# Fitting an antibody to a hydrophobic site with charged borders

The site on this DUF2442 domain-containing protein from Rhodospirillales posed a mixed chemical problem. Aromatic and aliphatic side chains lay alongside several carboxylates and an arginine, so an antibody Fv had to cover greasy surface without stranding charges away from water.

Target sequence: MNLFEITAAVAHPDHTVTITWTDGMIGVVDFLPIIDRGGWFTPLRDGDYFAATMVVLPGGAGVTWPEEIDYSADFLRLVAFPDGLPG

Starting Fv: VH: QVQLVQSGAEVKKPGASVKVSCKAFGYTSTLPSTHWVRQAPGQGLEWVGWINRYRGRTNYAQKFQGRVTMTRDTSISTAYMELSRLRSDDTAVYYCARENMFLLAMVIWGQGTMVTVSS VL: DIQMTQSPSSVSASVGDRVTIACRASESIDYNVNWYQQRPGKAPQLLIYAASTLYSGVPSRFSGSGSGTDFTLTINSLQPEDFATYYCQQDYTRSGTFGGGTKLEIK

Backbone model:
């Protein structure tokens, strides 16, 4: 269920990602809470690395980092605009 | 409301295979990963493995390597676990659970599928 | 694989008691422990994630603590509905190892 694809995404050293979807909406996803947990997210704690190594998956399907940490466009849309998201 | 629905109970003979399905509805269909966890009668929870929704990447517990295959069909929001060369000690309830990557926890669980392997 | 050792395997307690369940990881896993409650005949339910954070809707009588290798789940005024089995689980790696479980029986 992919409502929207990503047309642009910019990762920032403060561990946020600014995302534009195919409908023109722009949202910001804050990854710091999950990165602060460590574990297999530990390499992403380096904000310059986080910002420099994120890429948009083919067809705007999502974003990925070299550690095989993937997030889909539809999941990120719900995170950015969370009304109805269970906590 | 039921968010993950698993296929029905199975009775198998030793040496056979079983394939259990787990269909996600509503919000849970967007969650990024499915875990499979089993529980033999009177026993604890045992993690079997994990499958990523988007690229189908898998990770299996060492004990199940070579006998388990996890797949998914994103078009119908369904994950599958197939266990081969069944033995009597594979008798268990098999659960699917969806992970929220921002919690790193199994937040939604299916109802369980009883698999009985009897000689 | 990381091993999770849970103790005790069972505990009997009365309504109103404080119960503490321990979980030990075979190596440091920071705060990467989840706790689940499983009532008889039911699927597990998430109680605590990130060692100490209550999941939405979980009563405040439940609490978690610990870091590194040693973790605890505490129930601070046991209620009849708390009769269940409790599991810890690590999520430090992509293999989600469970502890052996603690069966809580009401006296």

All structures and binding effects described here were predicted, and none was measured. Binder residues carry HC or LC for the heavy or light chain, and unprefixed residues belong to the target. Numbering is sequential along each chain.

## Leucine in place of HC Pro32, lysine in place of LC Arg94

HC Pro32 in CDR-H1 had no consistent partner, while LC Arg94 in CDR-L3 lay against Trp40 and hydrogen-bonded to the Glu68 backbone. The leucine and lysine variant was predicted to engage the target less strongly than the starting design did. It gave no reliable pose, and neither swap could be blamed alone.

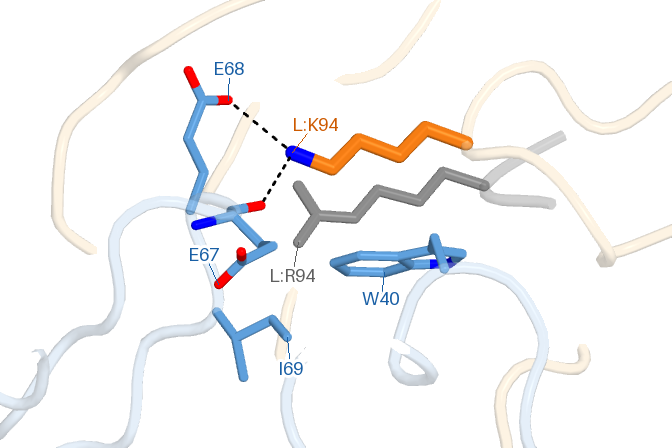
Lysine in place of LC Arg94 near Trp40 and Glu68, with the old side chain gray, the new one orange and target residues blue. Only one of the repeated predictions is pictured each time, with dashes for its possible hydrogen bonds; the text goes by what most predictions agree on, which may be fewer bonds.

## Tyrosine in place of LC Asn32

In CDR-L1, LC Asn32 hydrogen-bonded to both the backbone and side chain of Arg37. With tyrosine, computed affinity declined. No dependable pose emerged, but the long ring probably could not reproduce the compact amide's bonding geometry.

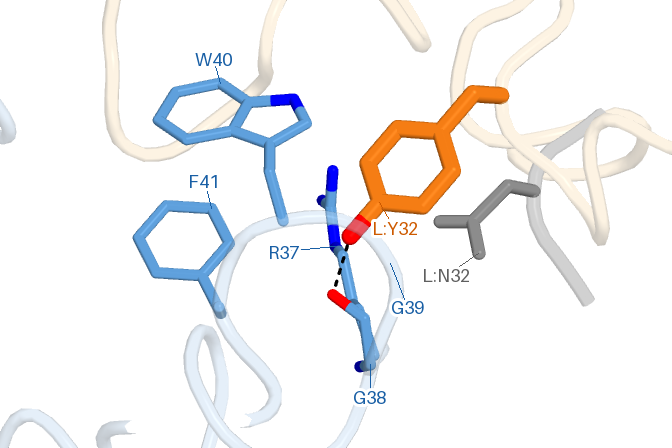
Tyrosine in place of LC Asn32, with Arg37, Gly39 and Trp40.

## Threonine in place of HC Tyr27, aspartate in place of LC Tyr92

HC Tyr27 in CDR-H1 touched Leu78, and LC Tyr92 in CDR-L3 covered Gly39 while bonding backbone to backbone with Trp40. Replacing both was roughly binding-neutral in the model, and the starting design stayed. The threonine only grazed Asn2, and the aspartate Trp40. LC Asp91 lost its salt bridge to Arg37, while LC Thr93 gained packing against Phe41, perhaps in compensation.

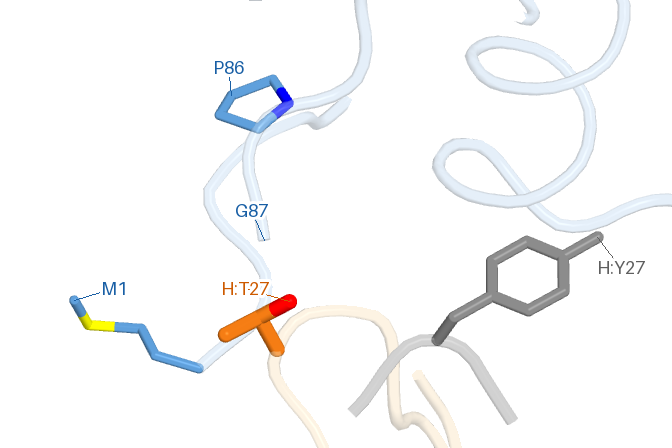
Threonine in place of HC Tyr27, with Met1, Pro86 and Gly87, and the old binder overlaid on the new pose.

## Asparagine in place of HC Ser29

HC Ser29 in CDR-H1 made no persistent contact. The asparagine variant showed essentially no change in predicted affinity and was not kept. It brushed Met1, and HC Tyr27 reached Leu3, contacts apparently too peripheral to matter.

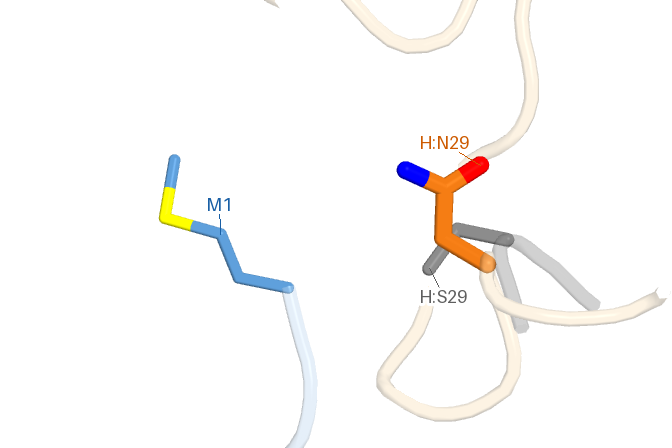
Asparagine in place of HC Ser29 near Met1, with the old binder overlaid on the new pose.

## Valine in place of LC Arg94

This time the arginine touching Trp40 and the Glu68 backbone changed alone. The variant was expected to bind less strongly than the starting design, and its placement was uncertain. Valine presumably lacked both the reach and the side-chain donors for those contacts.

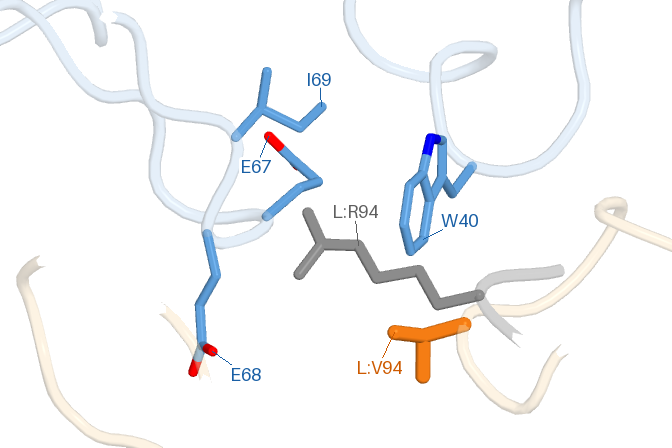
Valine in place of LC Arg94, with Trp40, Glu67 and Glu68.

## Tyrosine in place of HC Arg53

HC Arg53 in CDR-H2 only skimmed Ser72. With tyrosine, predicted affinity improved greatly, making this the best design so far. The ring itself found no steady partner in this model, but HC Arg55 gained a salt bridge to Asp70. The benefit may have been indirect, through the way this arginine-rich loop settled.

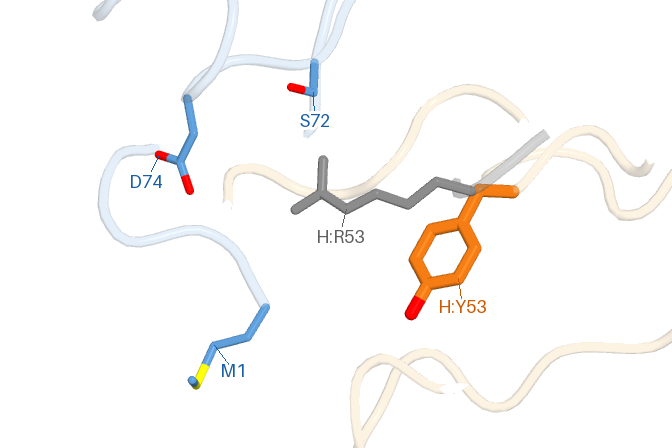
Tyrosine in place of HC Arg53, with Met1, Ser72 and Asp74.

## Glutamate in place of HC Met101

HC Met101 in CDR-H3 rested against Trp40 and Tyr71, its backbone hydrogen-bonding to the latter. Glutamate hindered modelled binding. It kept the Tyr71 contacts, touched Phe75 and bonded to the Ser72 backbone, but lost Trp40. The extra bond probably did not repay the cost of desolvating a carboxylate among aromatic rings.

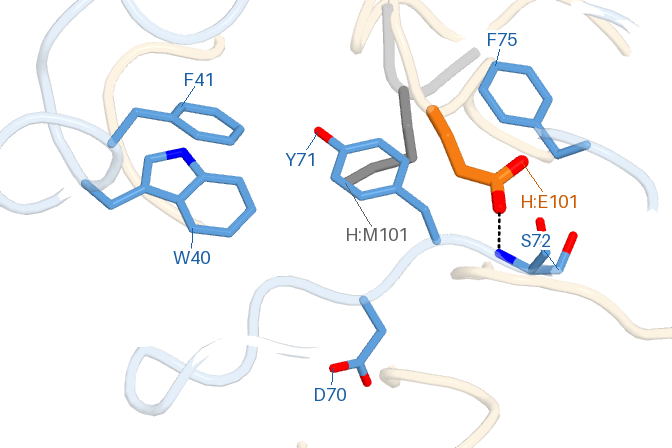
Glutamate in place of HC Met101, with Trp40, Tyr71, Ser72 and Phe75.

## Lysine in place of HC Ser29, tryptophan in place of HC Leu103

HC Ser29 still had no regular partner, and HC Leu103 in CDR-H3 bonded to Arg37 through its backbone. This variant showed a large loss in predicted affinity. The lysine met Asn2, the tryptophan scarcely reached Arg37, and the pose shifted. Despite new contacts elsewhere, HC Tyr54 left Ser72, HC Asn100 left Phe75 and HC Met101 left Trp40. The bulky indole may have forced the shift, though it was not tested alone.

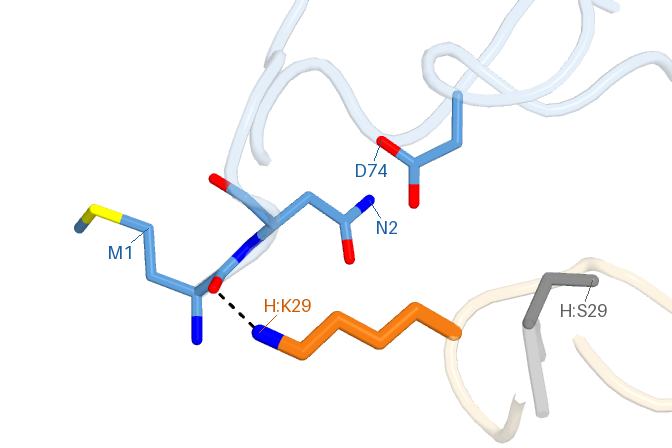
Lysine in place of HC Ser29, with Met1, Asn2 and Asp74, and the old binder overlaid on the new pose.

## Threonine in place of LC Tyr49

LC Tyr49, a framework residue, had no stable target contact at this stage. The threonine variant was predicted to engage less strongly than the best design so far. Threonine grazed Arg37, HC Tyr54 traded Ala61 for Asp70, and HC Phe102 gained Ile34. These contacts did not explain the decline.

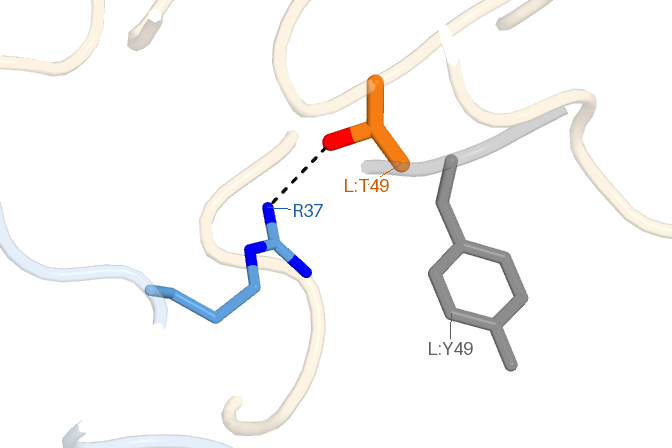
Threonine in place of LC Tyr49, with Arg37.

## Valine in place of HC Phe102, aspartate in place of HC Leu104

In CDR-H3, HC Phe102 sat among Val29, Phe31, Tyr71 and Phe75, and HC Leu104 against Ile34, Arg37 and Phe41. Computed affinity fell sharply with both replaced, leaving no trustworthy pose. Shrinking one side chain and charging the other likely dismantled the hydrophobic core of the interface.

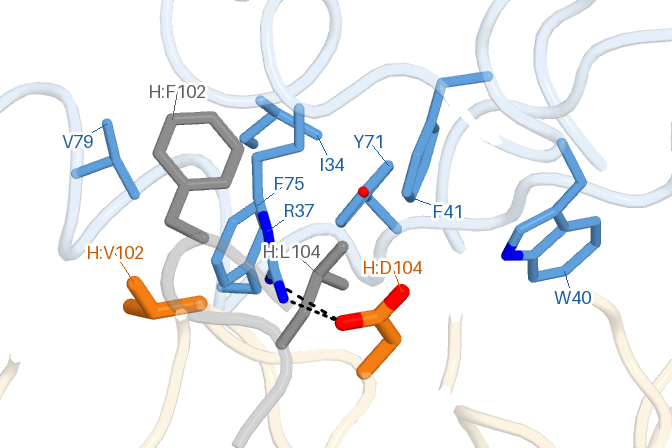
Valine in place of HC Phe102 and aspartate in place of HC Leu104, with Ile34, Phe41, Tyr71 and Phe75.

## Tyrosine in place of HC Phe102, valine in place of LC Arg94

HC Phe102 occupied the same pocket, while LC Arg94 touched Trp40 and now bonded to the Glu67 backbone. Together the swaps severely hindered predicted binding, and the pose was unresolved. Valine had already been unfavorable alone, and a hydroxyl in the nonpolar pocket may have added to the cost.

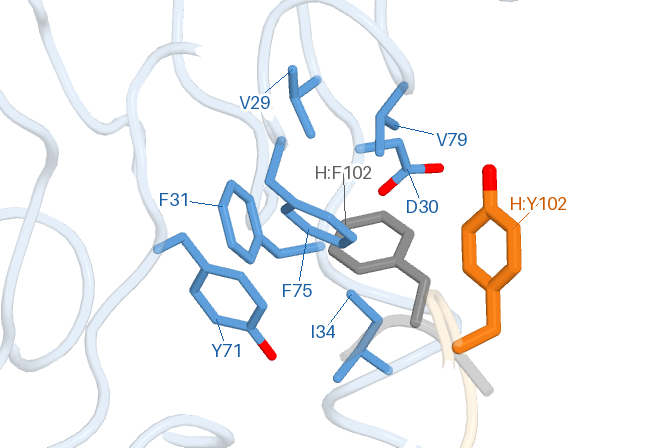
Tyrosine in place of HC Phe102, with Val29, Phe31, Tyr71 and Phe75.

## Glycine in place of HC Leu104

This swap removed the side chain lying against Ile34, Arg37 and Phe41. The result was a loss in modelled affinity. Glycine retained only glancing contact with Ile34 and Arg37 and none with Phe41, probably leaving a gap that small adjustments elsewhere could not offset.

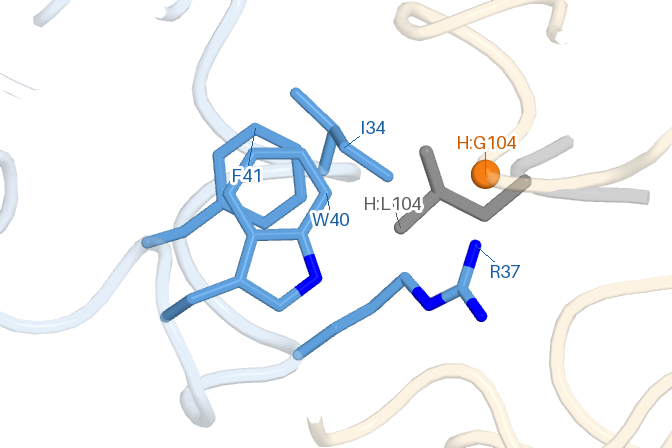
Glycine in place of HC Leu104, with Ile34, Arg37 and Phe41.

## Valine in place of HC Tyr54

HC Tyr54 in CDR-H2 contacted Leu57, Ala61 and Ser72 and hydrogen-bonded to the Ala61 backbone. The valine variant was predicted to engage more strongly and became the best design so far.

Valine nestled against Leu57, Asp70, Tyr71 and Ser72. HC Pro32 gained Tyr71 and Phe75, and HC Asn52 moved its hydrogen bond from the Asp70 side chain to its backbone. HC Arg55 lost a bond to Thr64, and HC Asn100 left Phe75. The smaller residue plausibly let the heavy-chain loops seat more closely, outweighing those losses.

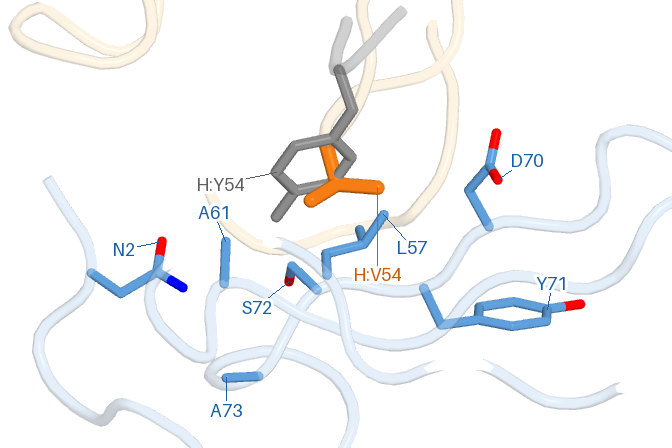
Valine in place of HC Tyr54, with Leu57, Ala61, Asp70, Tyr71 and Ser72.

## Isoleucine in place of HC Thr30

HC Thr30 in CDR-H1 leaned on Asp74. With isoleucine, predicted affinity hardly departed from that of the best design so far, and threonine stayed. Isoleucine added contact with Leu78 while LC Tyr31 lost Arg37, possibly an even trade.

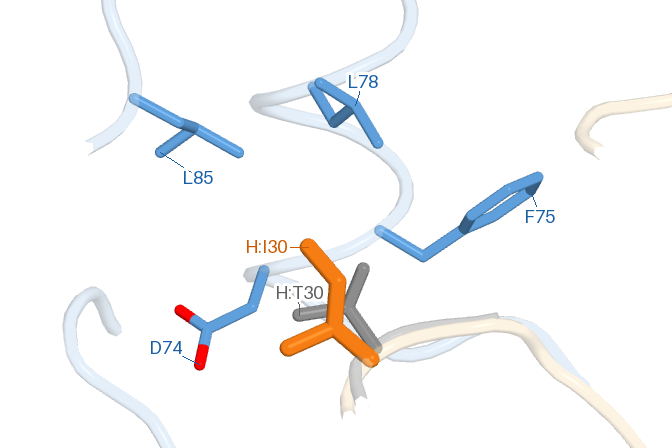
Isoleucine in place of HC Thr30, with Asp74, Phe75 and Leu78.

## Arginine in place of HC Tyr53, glutamate in place of HC Leu103

By now HC Tyr53 rested on Ser72, and HC Leu103 only brushed Arg37. The pair of swaps helped predicted binding, and both were carried forward. The restored arginine hydrogen-bonded to Ser72 and formed a salt bridge with Asp74, while glutamate merely skirted Ile34 and Arg37.

Tyrosine had been favored here earlier, so the neighboring HC Val54 may have changed what arginine could reach. Glutamate might also have benefited from the charge on Arg37, and the two contributions could not be separated.

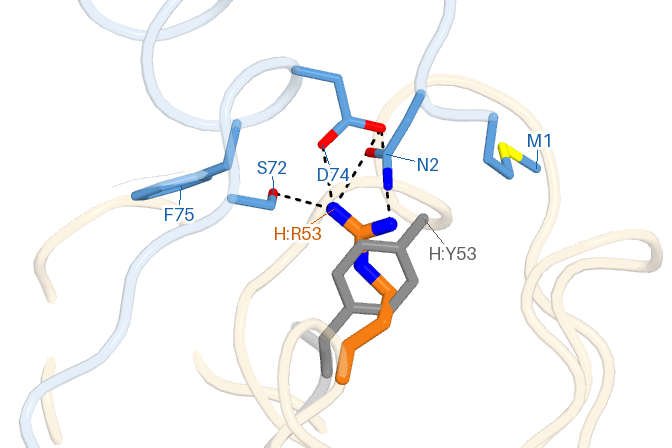
Arginine in place of HC Tyr53, with Ser72 and Asp74.

## Tryptophan in place of LC Tyr49

The framework tyrosine now lay against Arg37. The tryptophan variant showed a loss in computed affinity. Its ring hardly met Arg37, and although the HC Glu103 backbone gained a bond to that residue, HC Met101 lost Leu78 and HC Phe102 lost Val29 and Phe75. The extra bulk may have nudged CDR-H3 from its seat.

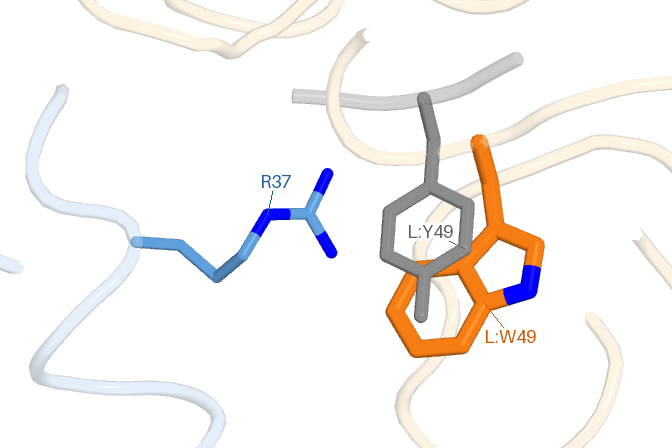
Tryptophan in place of LC Tyr49, with Arg37.

## Leucine in place of HC Pro32, arginine in place of HC Phe102

Both old residues touched Tyr71 and Phe75, and HC Phe102 also met Val29, Phe31 and Ile34. Predicted affinity declined steeply, with no credible pose. Charge in the hydrophobic pocket was a likely cause, although losing the proline could also have contributed.

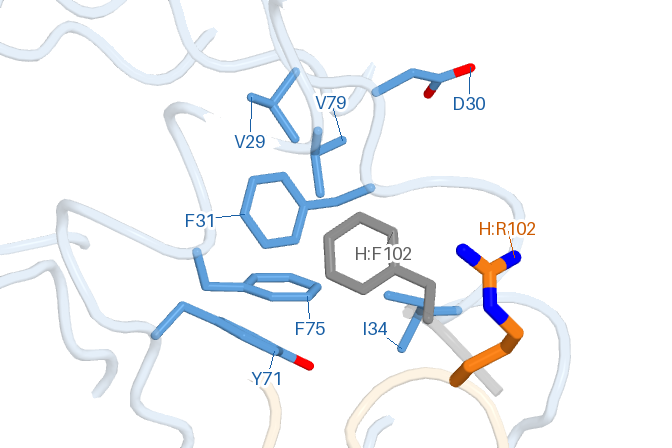
Arginine in place of HC Phe102, with Val29, Phe31, Ile34, Tyr71 and Phe75.

## What this target wants from a binder

The best design overall carried valine in place of HC Tyr54 and glutamate in place of HC Leu103, with HC Arg53 as at the start. It was predicted to bind far better than the starting Fv, through a confidently modelled interface.

Final Fv: VH: QVQLVQSGAEVKKPGASVKVSCKAFGYTSTLPSTHWVRQAPGQGLEWVGWINRVRGRTNYAQKFQGRVTMTRDTSISTAYMELSRLRSDDTAVYYCARENMFELAMVIWGQGTMVTVSS VL: DIQMTQSPSSVSASVGDRVTIACRASESIDYNVNWYQQRPGKAPQLLIYAASTLYSGVPSRFSGSGSGTDFTLTINSLQPEDFATYYCQQDYTRSGTFGGGTKLEIK

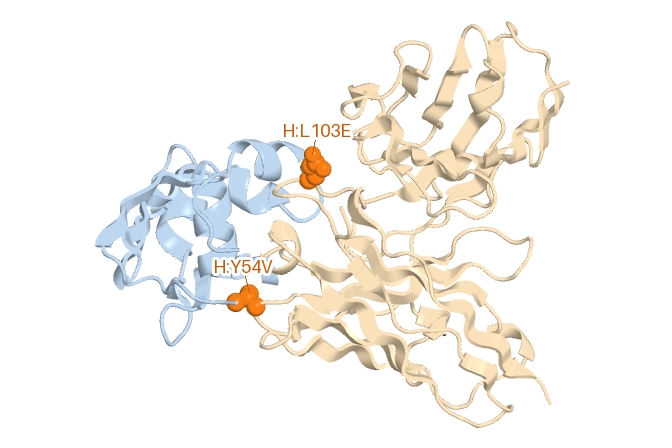
The final complex, with the target pale blue, the binder pale orange and side chains that differ from the start as orange spheres.

The predictions favored a nonpolar center, with HC Phe102 in the aromatic pocket, HC Leu104 over Ile34 and Phe41, HC Met101 against Leu78 and Val79, and HC Pro32 against Tyr71 and Phe75.

Around it they favored compact HC Val54 amid arginines, with HC Arg53, HC Arg55 and HC Arg57 meeting the acidic border of Asp74, Asp70 and Glu68. The preference at HC position 53 appeared to depend on context. On the light chain, they favored the small amide of LC Asn32 and the ring of LC Tyr49 at Arg37, and the long reach of LC Arg94 across Trp40 to the nearby backbone.

They disfavored charging or hollowing out the center, shortening LC Arg94, enlarging LC Asn32 and resizing LC Tyr49 in either direction. The swaps at HC Ser29 and HC Thr30, when made alone, added peripheral contact but no expected affinity.